# Reading the interface of a heme oxygenase minibinder

The target is heme oxygenase from Lysobacter, an enzyme of the family that breaks down heme. Its binding site is largely helical and mixes nonpolar surface with charged side chains. An 88-residue minibinder meets it through binder helices 3 and 4.

Target sequence, possibly a single domain: MDALMANGLADRRIYTRYLLGMHRLVEALAHAPSDAAARESWAMWFDRQRLKFLRDDLRKLDASIDCTDTRLPSPTWWMGANYVLEGSALGARLLLRDAARMRENDPGIPLEFLQHHAQRSDRWPRFLMALASVDGSMRSDAQAGARHAFALVEQALTCEETA

Starting binder: MDRRREEVEEFLEKLREVVEERNPDELEELFGKPFDSDEFLFFFAFARFVFREAVKVEDAEKRAKHVEILYEIHLAMLLDYLDRKRRR

All structures and binding changes here are computed predictions, not experimental observations. Each variant is built from and compared with the parent, the best design so far. Replacements always refer to binder residues.

## Helix 3 aromatics and the helix 4 face

Compared with the parent, does F42M/K65R improve binding?

Result: No, predicted binding is on a par. In helix 3, binder Phe42 touches target Met1, Met5 and Phe150. Flexible methionine gives up target Met1 but reaches Val153, Glu154 and Leu157, plausibly an even trade. Binder position 65 stays positive and only grazes target Ala132. The parent is kept.

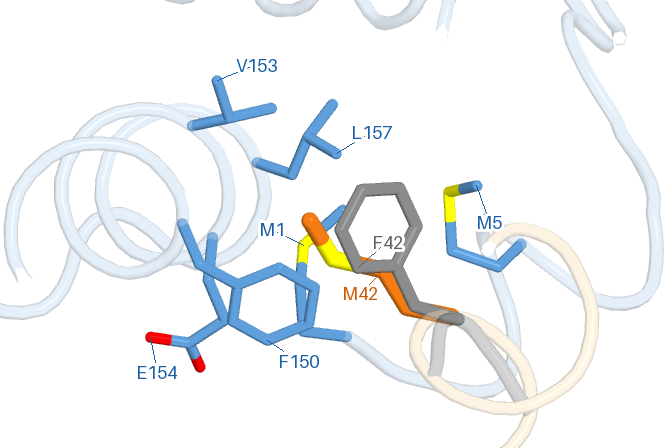
F42M beside target Met1, Met5, Phe150, Val153 and Leu157, with the old side chain gray, the new one orange and target residues blue. Throughout, dashed lines are the polar contacts of just the one model drawn; some don't hold up in repeat predictions, and the text doesn't count them.

Is F49Y/A76L harmful or helpful to the complex?

Result: Very harmful, by prediction. Binder Tyr49 adds a hydroxyl while keeping phenylalanine's contacts with target Leu90, Gly91 and Leu94. In helix 4, Leu76 retains alanine's contact with target Gln143 but loses Arg147, and binder His74 stops resting against target Tyr83. Extra bulk may shift helix 4, though either replacement could be responsible.

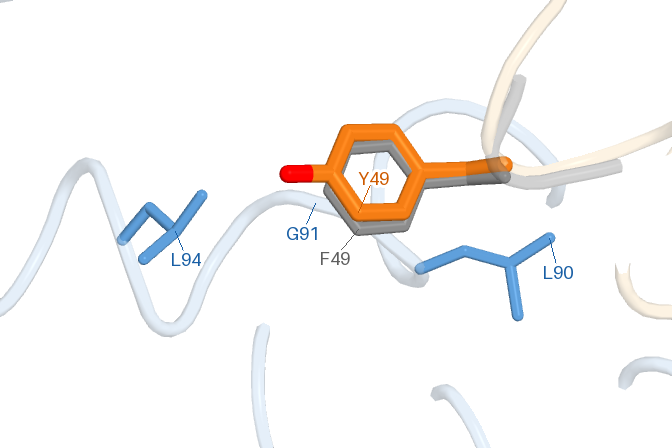
F49Y with target Leu90, Gly91 and Leu94.

Does L41F/R84V hold the target more tightly?

Result: Seemingly not; its modelled grip loosens greatly. Binder Leu41 only brushes target Met5, whereas phenylalanine lies against Met5 and Ala6. Late in helix 4, however, valine removes binder Arg84's contact with target Ala151 and its salt bridge to Glu154. The lost charge pair probably outweighs the added nonpolar contact.

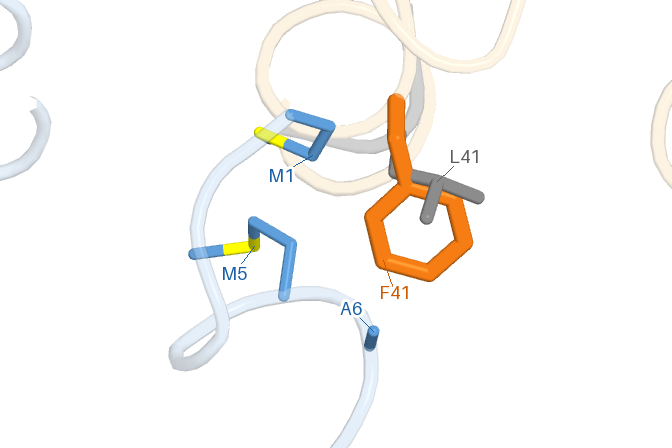
L41F with target Met1, Met5 and Ala6.

What is the verdict on F43M/F49W?

Result: Neutral in the prediction. Binder Met43 meets target Phe150 as phenylalanine does. The larger Trp49 keeps target Leu90 and Gly91 and exchanges Leu94 for Met5 and Ser88, while binder Arg88 gains a salt bridge to target Glu154. Both positions appear to accept other hydrophobic shapes, but neither replacement is kept.

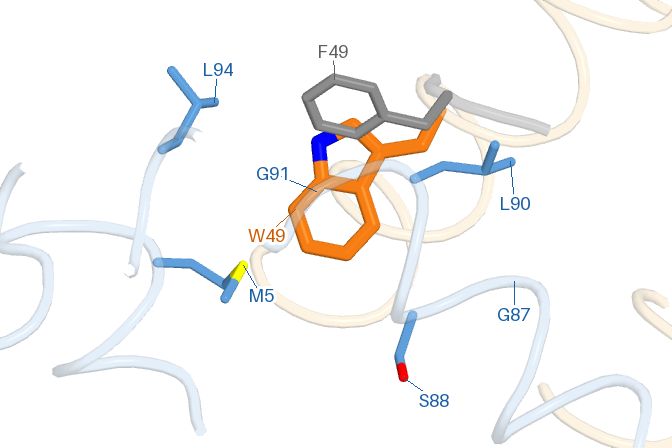
F49W with target Met5, Ser88, Leu90, Gly91 and Leu94.

Does F46K/A76Y bind better than the parent?

Result: No, predicted binding declines sharply. Binder Phe46 covers target Tyr83, Val84, Gly87 and Ser88, and binder Ala76 sits against target Gln143 and Arg147. The variant cannot be placed reliably, so its contacts are unknown. Burying a charge at 46 and crowding position 76 are both plausible causes.

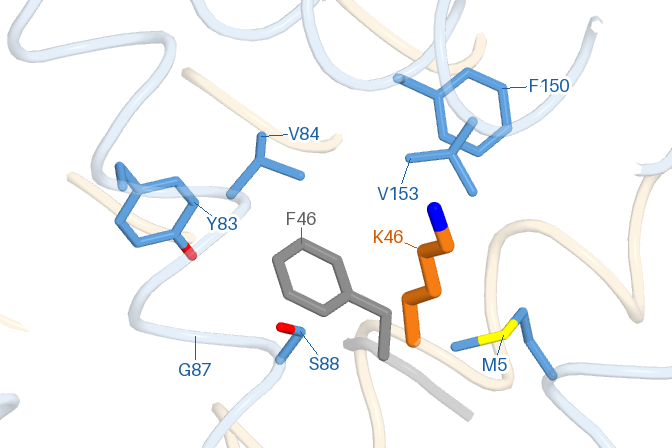
F46K with target Tyr83, Val84, Gly87 and Ser88.

Does A76S/Y81L help or harm the complex?

Result: It is predicted to help, and becomes the parent. Binder Ser76 keeps alanine's contact with target Gln143 and hydrogen bonds to Arg147, which binder Met77 now touches too. Binder Tyr81 leans on target Glu154, whereas leucine only skims Phe150 and Glu154. A small hydroxyl group plausibly suits the polar patch, although the two replacements are not tested separately.

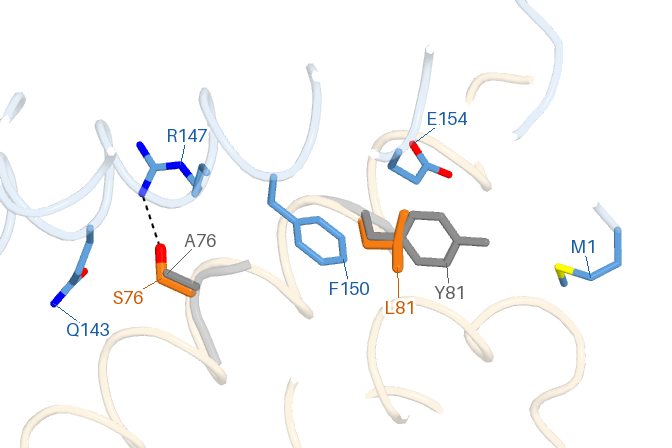
A76S and Y81L with target Gln143, Arg147, Phe150 and Glu154.

Does F49R/D80A tighten the hold on the target?

Result: Seemingly not; the computed grip stays similar, and the parent stands. Binder Arg49 loses target Leu94 but keeps Leu90 and Gly91, perhaps through its hydrocarbon stem. Binder position 80 touches target Arg147 as either aspartate or alanine, suggesting that its charge is dispensable.

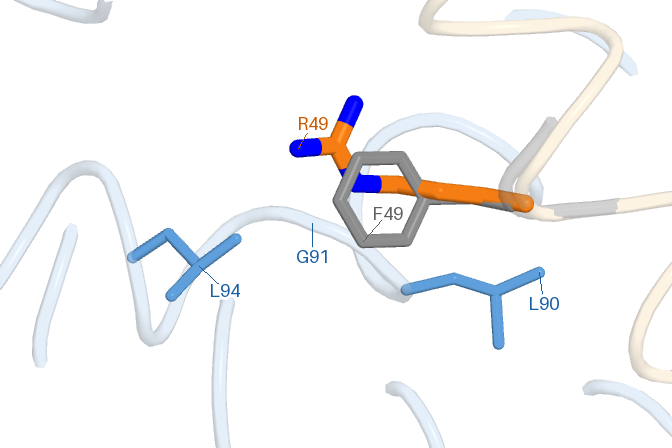
F49R with target Leu90, Gly91 and Leu94.

## Around target Tyr83 and Trp124, and out to the rim

What is the verdict on H66Q/I73T?

Result: Strongly detrimental to predicted binding. In helix 4, Gln66 keeps histidine's contacts with target Leu128 and Met129, and Thr73 still meets target Tyr83. The contacts do not explain the decline. One possibility is that smaller, polar threonine covers the aromatic ring less well than isoleucine.

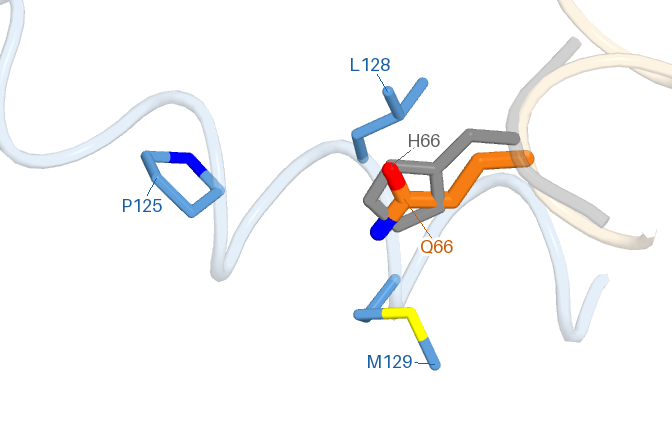
H66Q with target Pro125, Leu128 and Met129.

Is binding improved over the parent with V50L/I73V?

Result: No, modelled binding declines. In helix 3, Leu50 keeps valine's contacts with target Gly87, Leu90 and Trp124 and adds Tyr83. Binder Val73, a carbon smaller than isoleucine, still touches that tyrosine. Moving bulk from one helix to the other may spoil the fit despite the added contact.

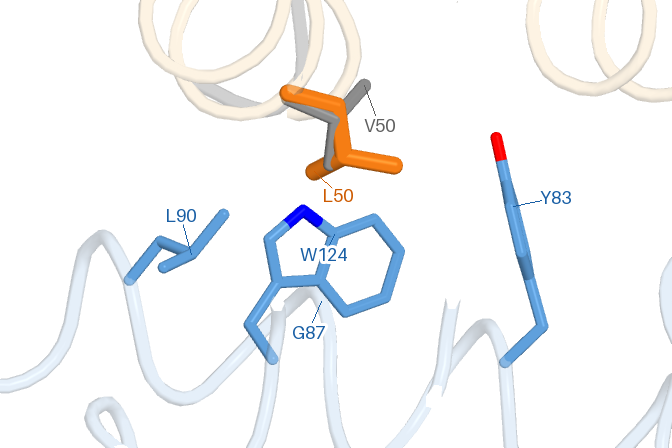
V50L with target Tyr83, Gly87, Leu90 and Trp124.

Is F40Y/L41M harmful or helpful?

Result: Neither; the prediction is roughly neutral, and the parent stays. Binder position 40 loses a faint contact with target Met1, while position 41 moves from target Met1, its partner in this parent, to Ala6. This early stretch of helix 3 appears to be a tolerant edge.

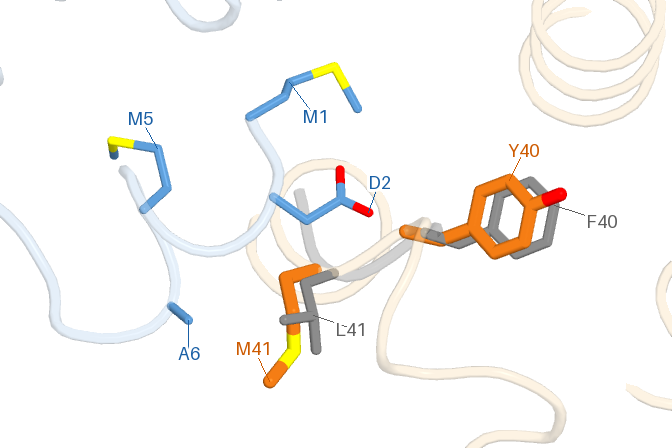
L41M and F40Y with target Met1, Asp2, Met5 and Ala6.

Does E53T/S76N grip the target more firmly?

Result: Seemingly not; the predicted grip is far looser. Binder Glu53 lies along target Leu90 and Trp124; shorter threonine hydrogen bonds to Trp124 but loses Leu90. Binder Asn76 still touches target Gln143 and hydrogen bonds to Arg147, now also pressing against it. Lost reach at 53 or added bulk at 76 may cost more than the new hydrogen bond supplies.

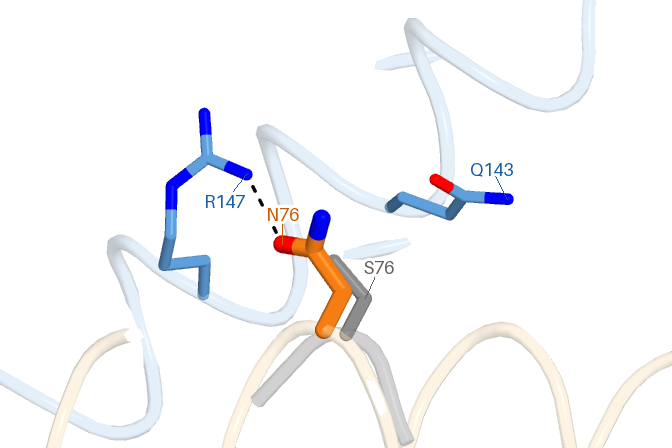
S76N with target Gln143 and Arg147.

What is the verdict on D36K/L70I?

Result: Beneficial in the prediction, so both replacements join the parent. Binder Leu70 touches target Tyr83 and Leu128, whereas isoleucine keeps only Leu128. Binder Ser76 settles against target Arg147 and binder Arg84 against target Ala151, while binder Val50 leaves target Leu90. Loop position 36 reverses charge without lasting target contact in either form. Isoleucine's branching may reseat helix 4, or the charge may act at a distance; the contacts do not settle it.

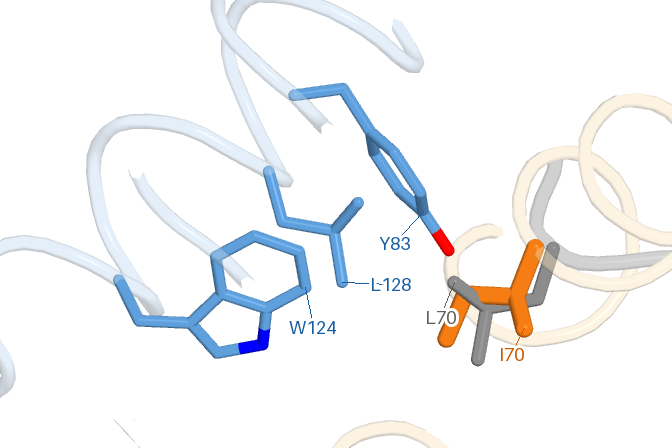
L70I with target Tyr83, Trp124 and Leu128.

Does V50S/I73V improve on the parent's binding?

Result: No, computed binding falls steeply. Binder Val50 rests against target Trp124, but serine only grazes Tyr83, Leu90 and Trp124. Binder Val73 keeps target Tyr83, and binder Phe46 loses target Ser88. Position 50 probably needs valine's nonpolar shape, though I73V, also present in V50L/I73V, may contribute to both declines.

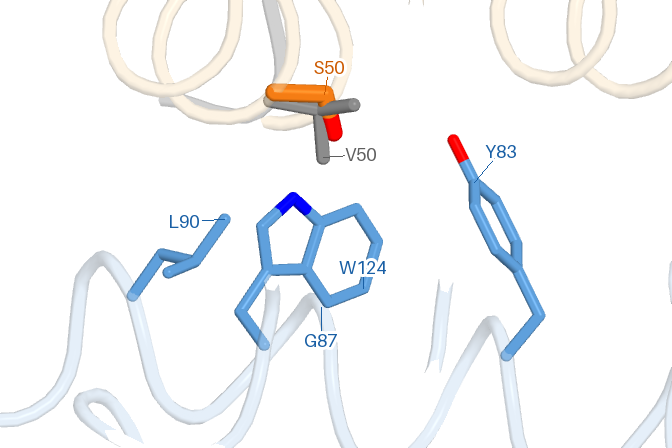
V50S with target Tyr83, Gly87, Leu90 and Trp124.

Is E39K/V50P helpful or harmful to the complex?

Result: Harmful, as modelled. Binder position 39 has no stable target partner with either charge. Binder Pro50 keeps target Trp124 and adds Leu90, but binder Phe42 loses target Val153 and binder Arg84 loses target Ala151. Proline cannot donate a backbone hydrogen bond and may distort helix 3.

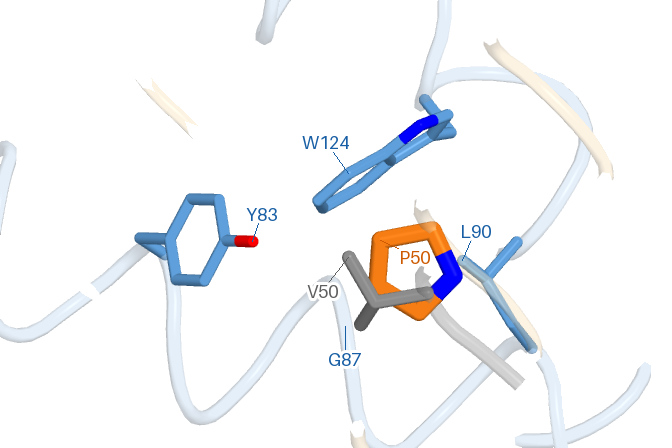
V50P with target Tyr83, Gly87, Leu90 and Trp124.

Does D38P/A45H hold on more tightly?

Result: Seemingly not; its expected grip is similar, and it is not carried forward. Binder His45 reaches target Met5, where alanine has no consistent contact. Binder position 38 stays off the interface, and proline may be tolerated there because it falls at the start of helix 3.

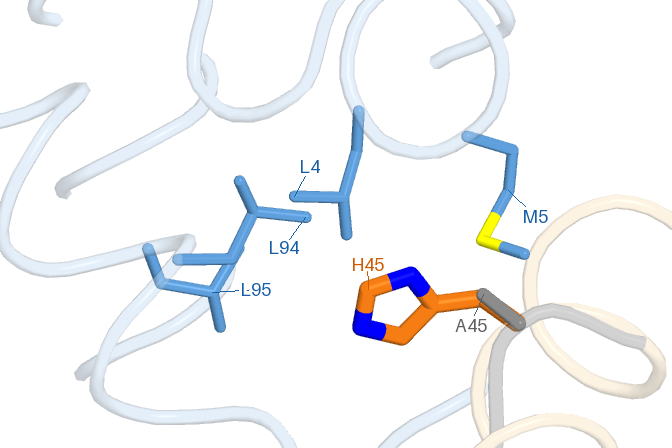
A45H with target Leu4, Met5, Leu94 and Leu95.

## Charged and aromatic side chains across both helices

What is the verdict on E53R/E68M?

Result: Severely detrimental, by prediction. In the parent, binder Glu53 contacts target Leu90 and Trp124, and binder Glu68 forms a salt bridge with target Arg139. No trustworthy arrangement emerges for the variant. Methionine cannot preserve that bridge and arginine reverses the charge at 53, so either could account for the decline.

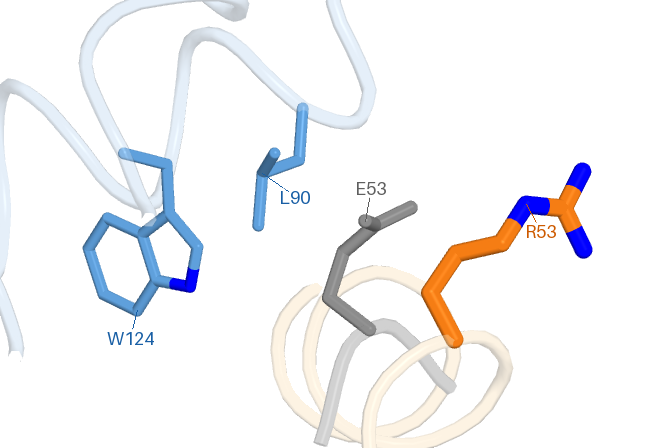
E53R, with the variant laid onto the parent's pose, beside target Leu90 and Trp124.

Compared with the parent, does F46L/H66Q bind better?

Result: No, predicted binding is about level, and the parent is retained. Binder Leu46 keeps target Gly87 but loses phenylalanine's contacts with Tyr83, Val84, Ser88 and Phe150. Binder Gln66 preserves target Leu128 and Met129. New contacts from binder Lys65 to target Ala132 and binder Leu81 to target Phe150 may compensate. Tolerance of H66Q here points toward I73T as the likelier problem in H66Q/I73T.

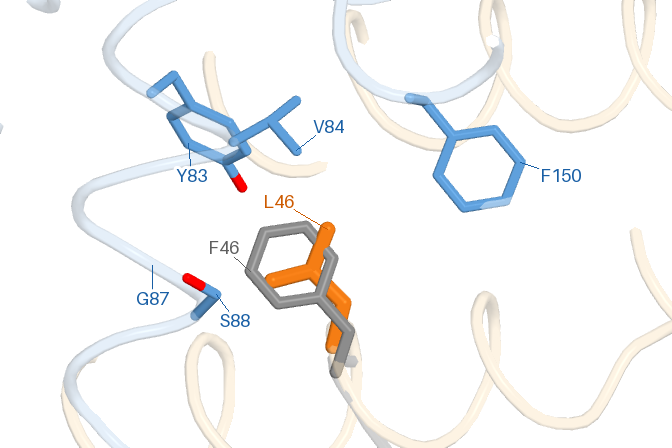
F46L with target Tyr83, Val84, Gly87, Ser88 and Phe150.

## The whole interface

The best design carries D36K/L70I/A76S/Y81L. It is predicted to bind better than the starting binder, and its interface is modelled with confidence.

Final binder: MDRRREEVEEFLEKLREVVEERNPDELEELFGKPFKSDEFLFFFAFARFVFREAVKVEDAEKRAKHVEIIYEIHLSMLLDLLDRKRRR

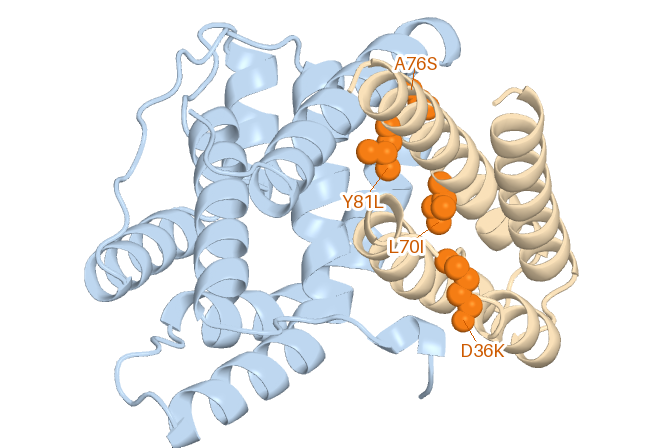
The final complex, with the target pale blue, the binder pale orange and side chains that differ from the start as orange spheres.

The predictions favor a nonpolar center. Binder Phe42, Phe43, Phe46 and Met77 gather around target Phe150, binder Val50 meets target Trp124, and binder Ile69 and Ile70 cover target Leu128. Target Tyr83 lies against binder Phe46 and Ile73 and hydrogen bonds with binder His74. The helix 3 aromatics allow some latitude: variants with methionine at 42 or 43, leucine at 46, or tryptophan or arginine at 49 hold level.

Around that center, the predictions favor matched polar groups: binder Glu68 and Glu72 opposite target Arg139, a small serine at 76 beside target Arg147, and binder Arg84 and Lys85 opposite target Glu154. They also favor keeping binder Glu53 against target Leu90 and Trp124.

They disfavor variants that enlarge binder position 76 beyond serine, shrink Ile73, replace Val50 or Glu53, put lysine at 46, or remove the salt bridges at 68 or 84. Because every variant pairs two replacements, each single-position preference remains an inference.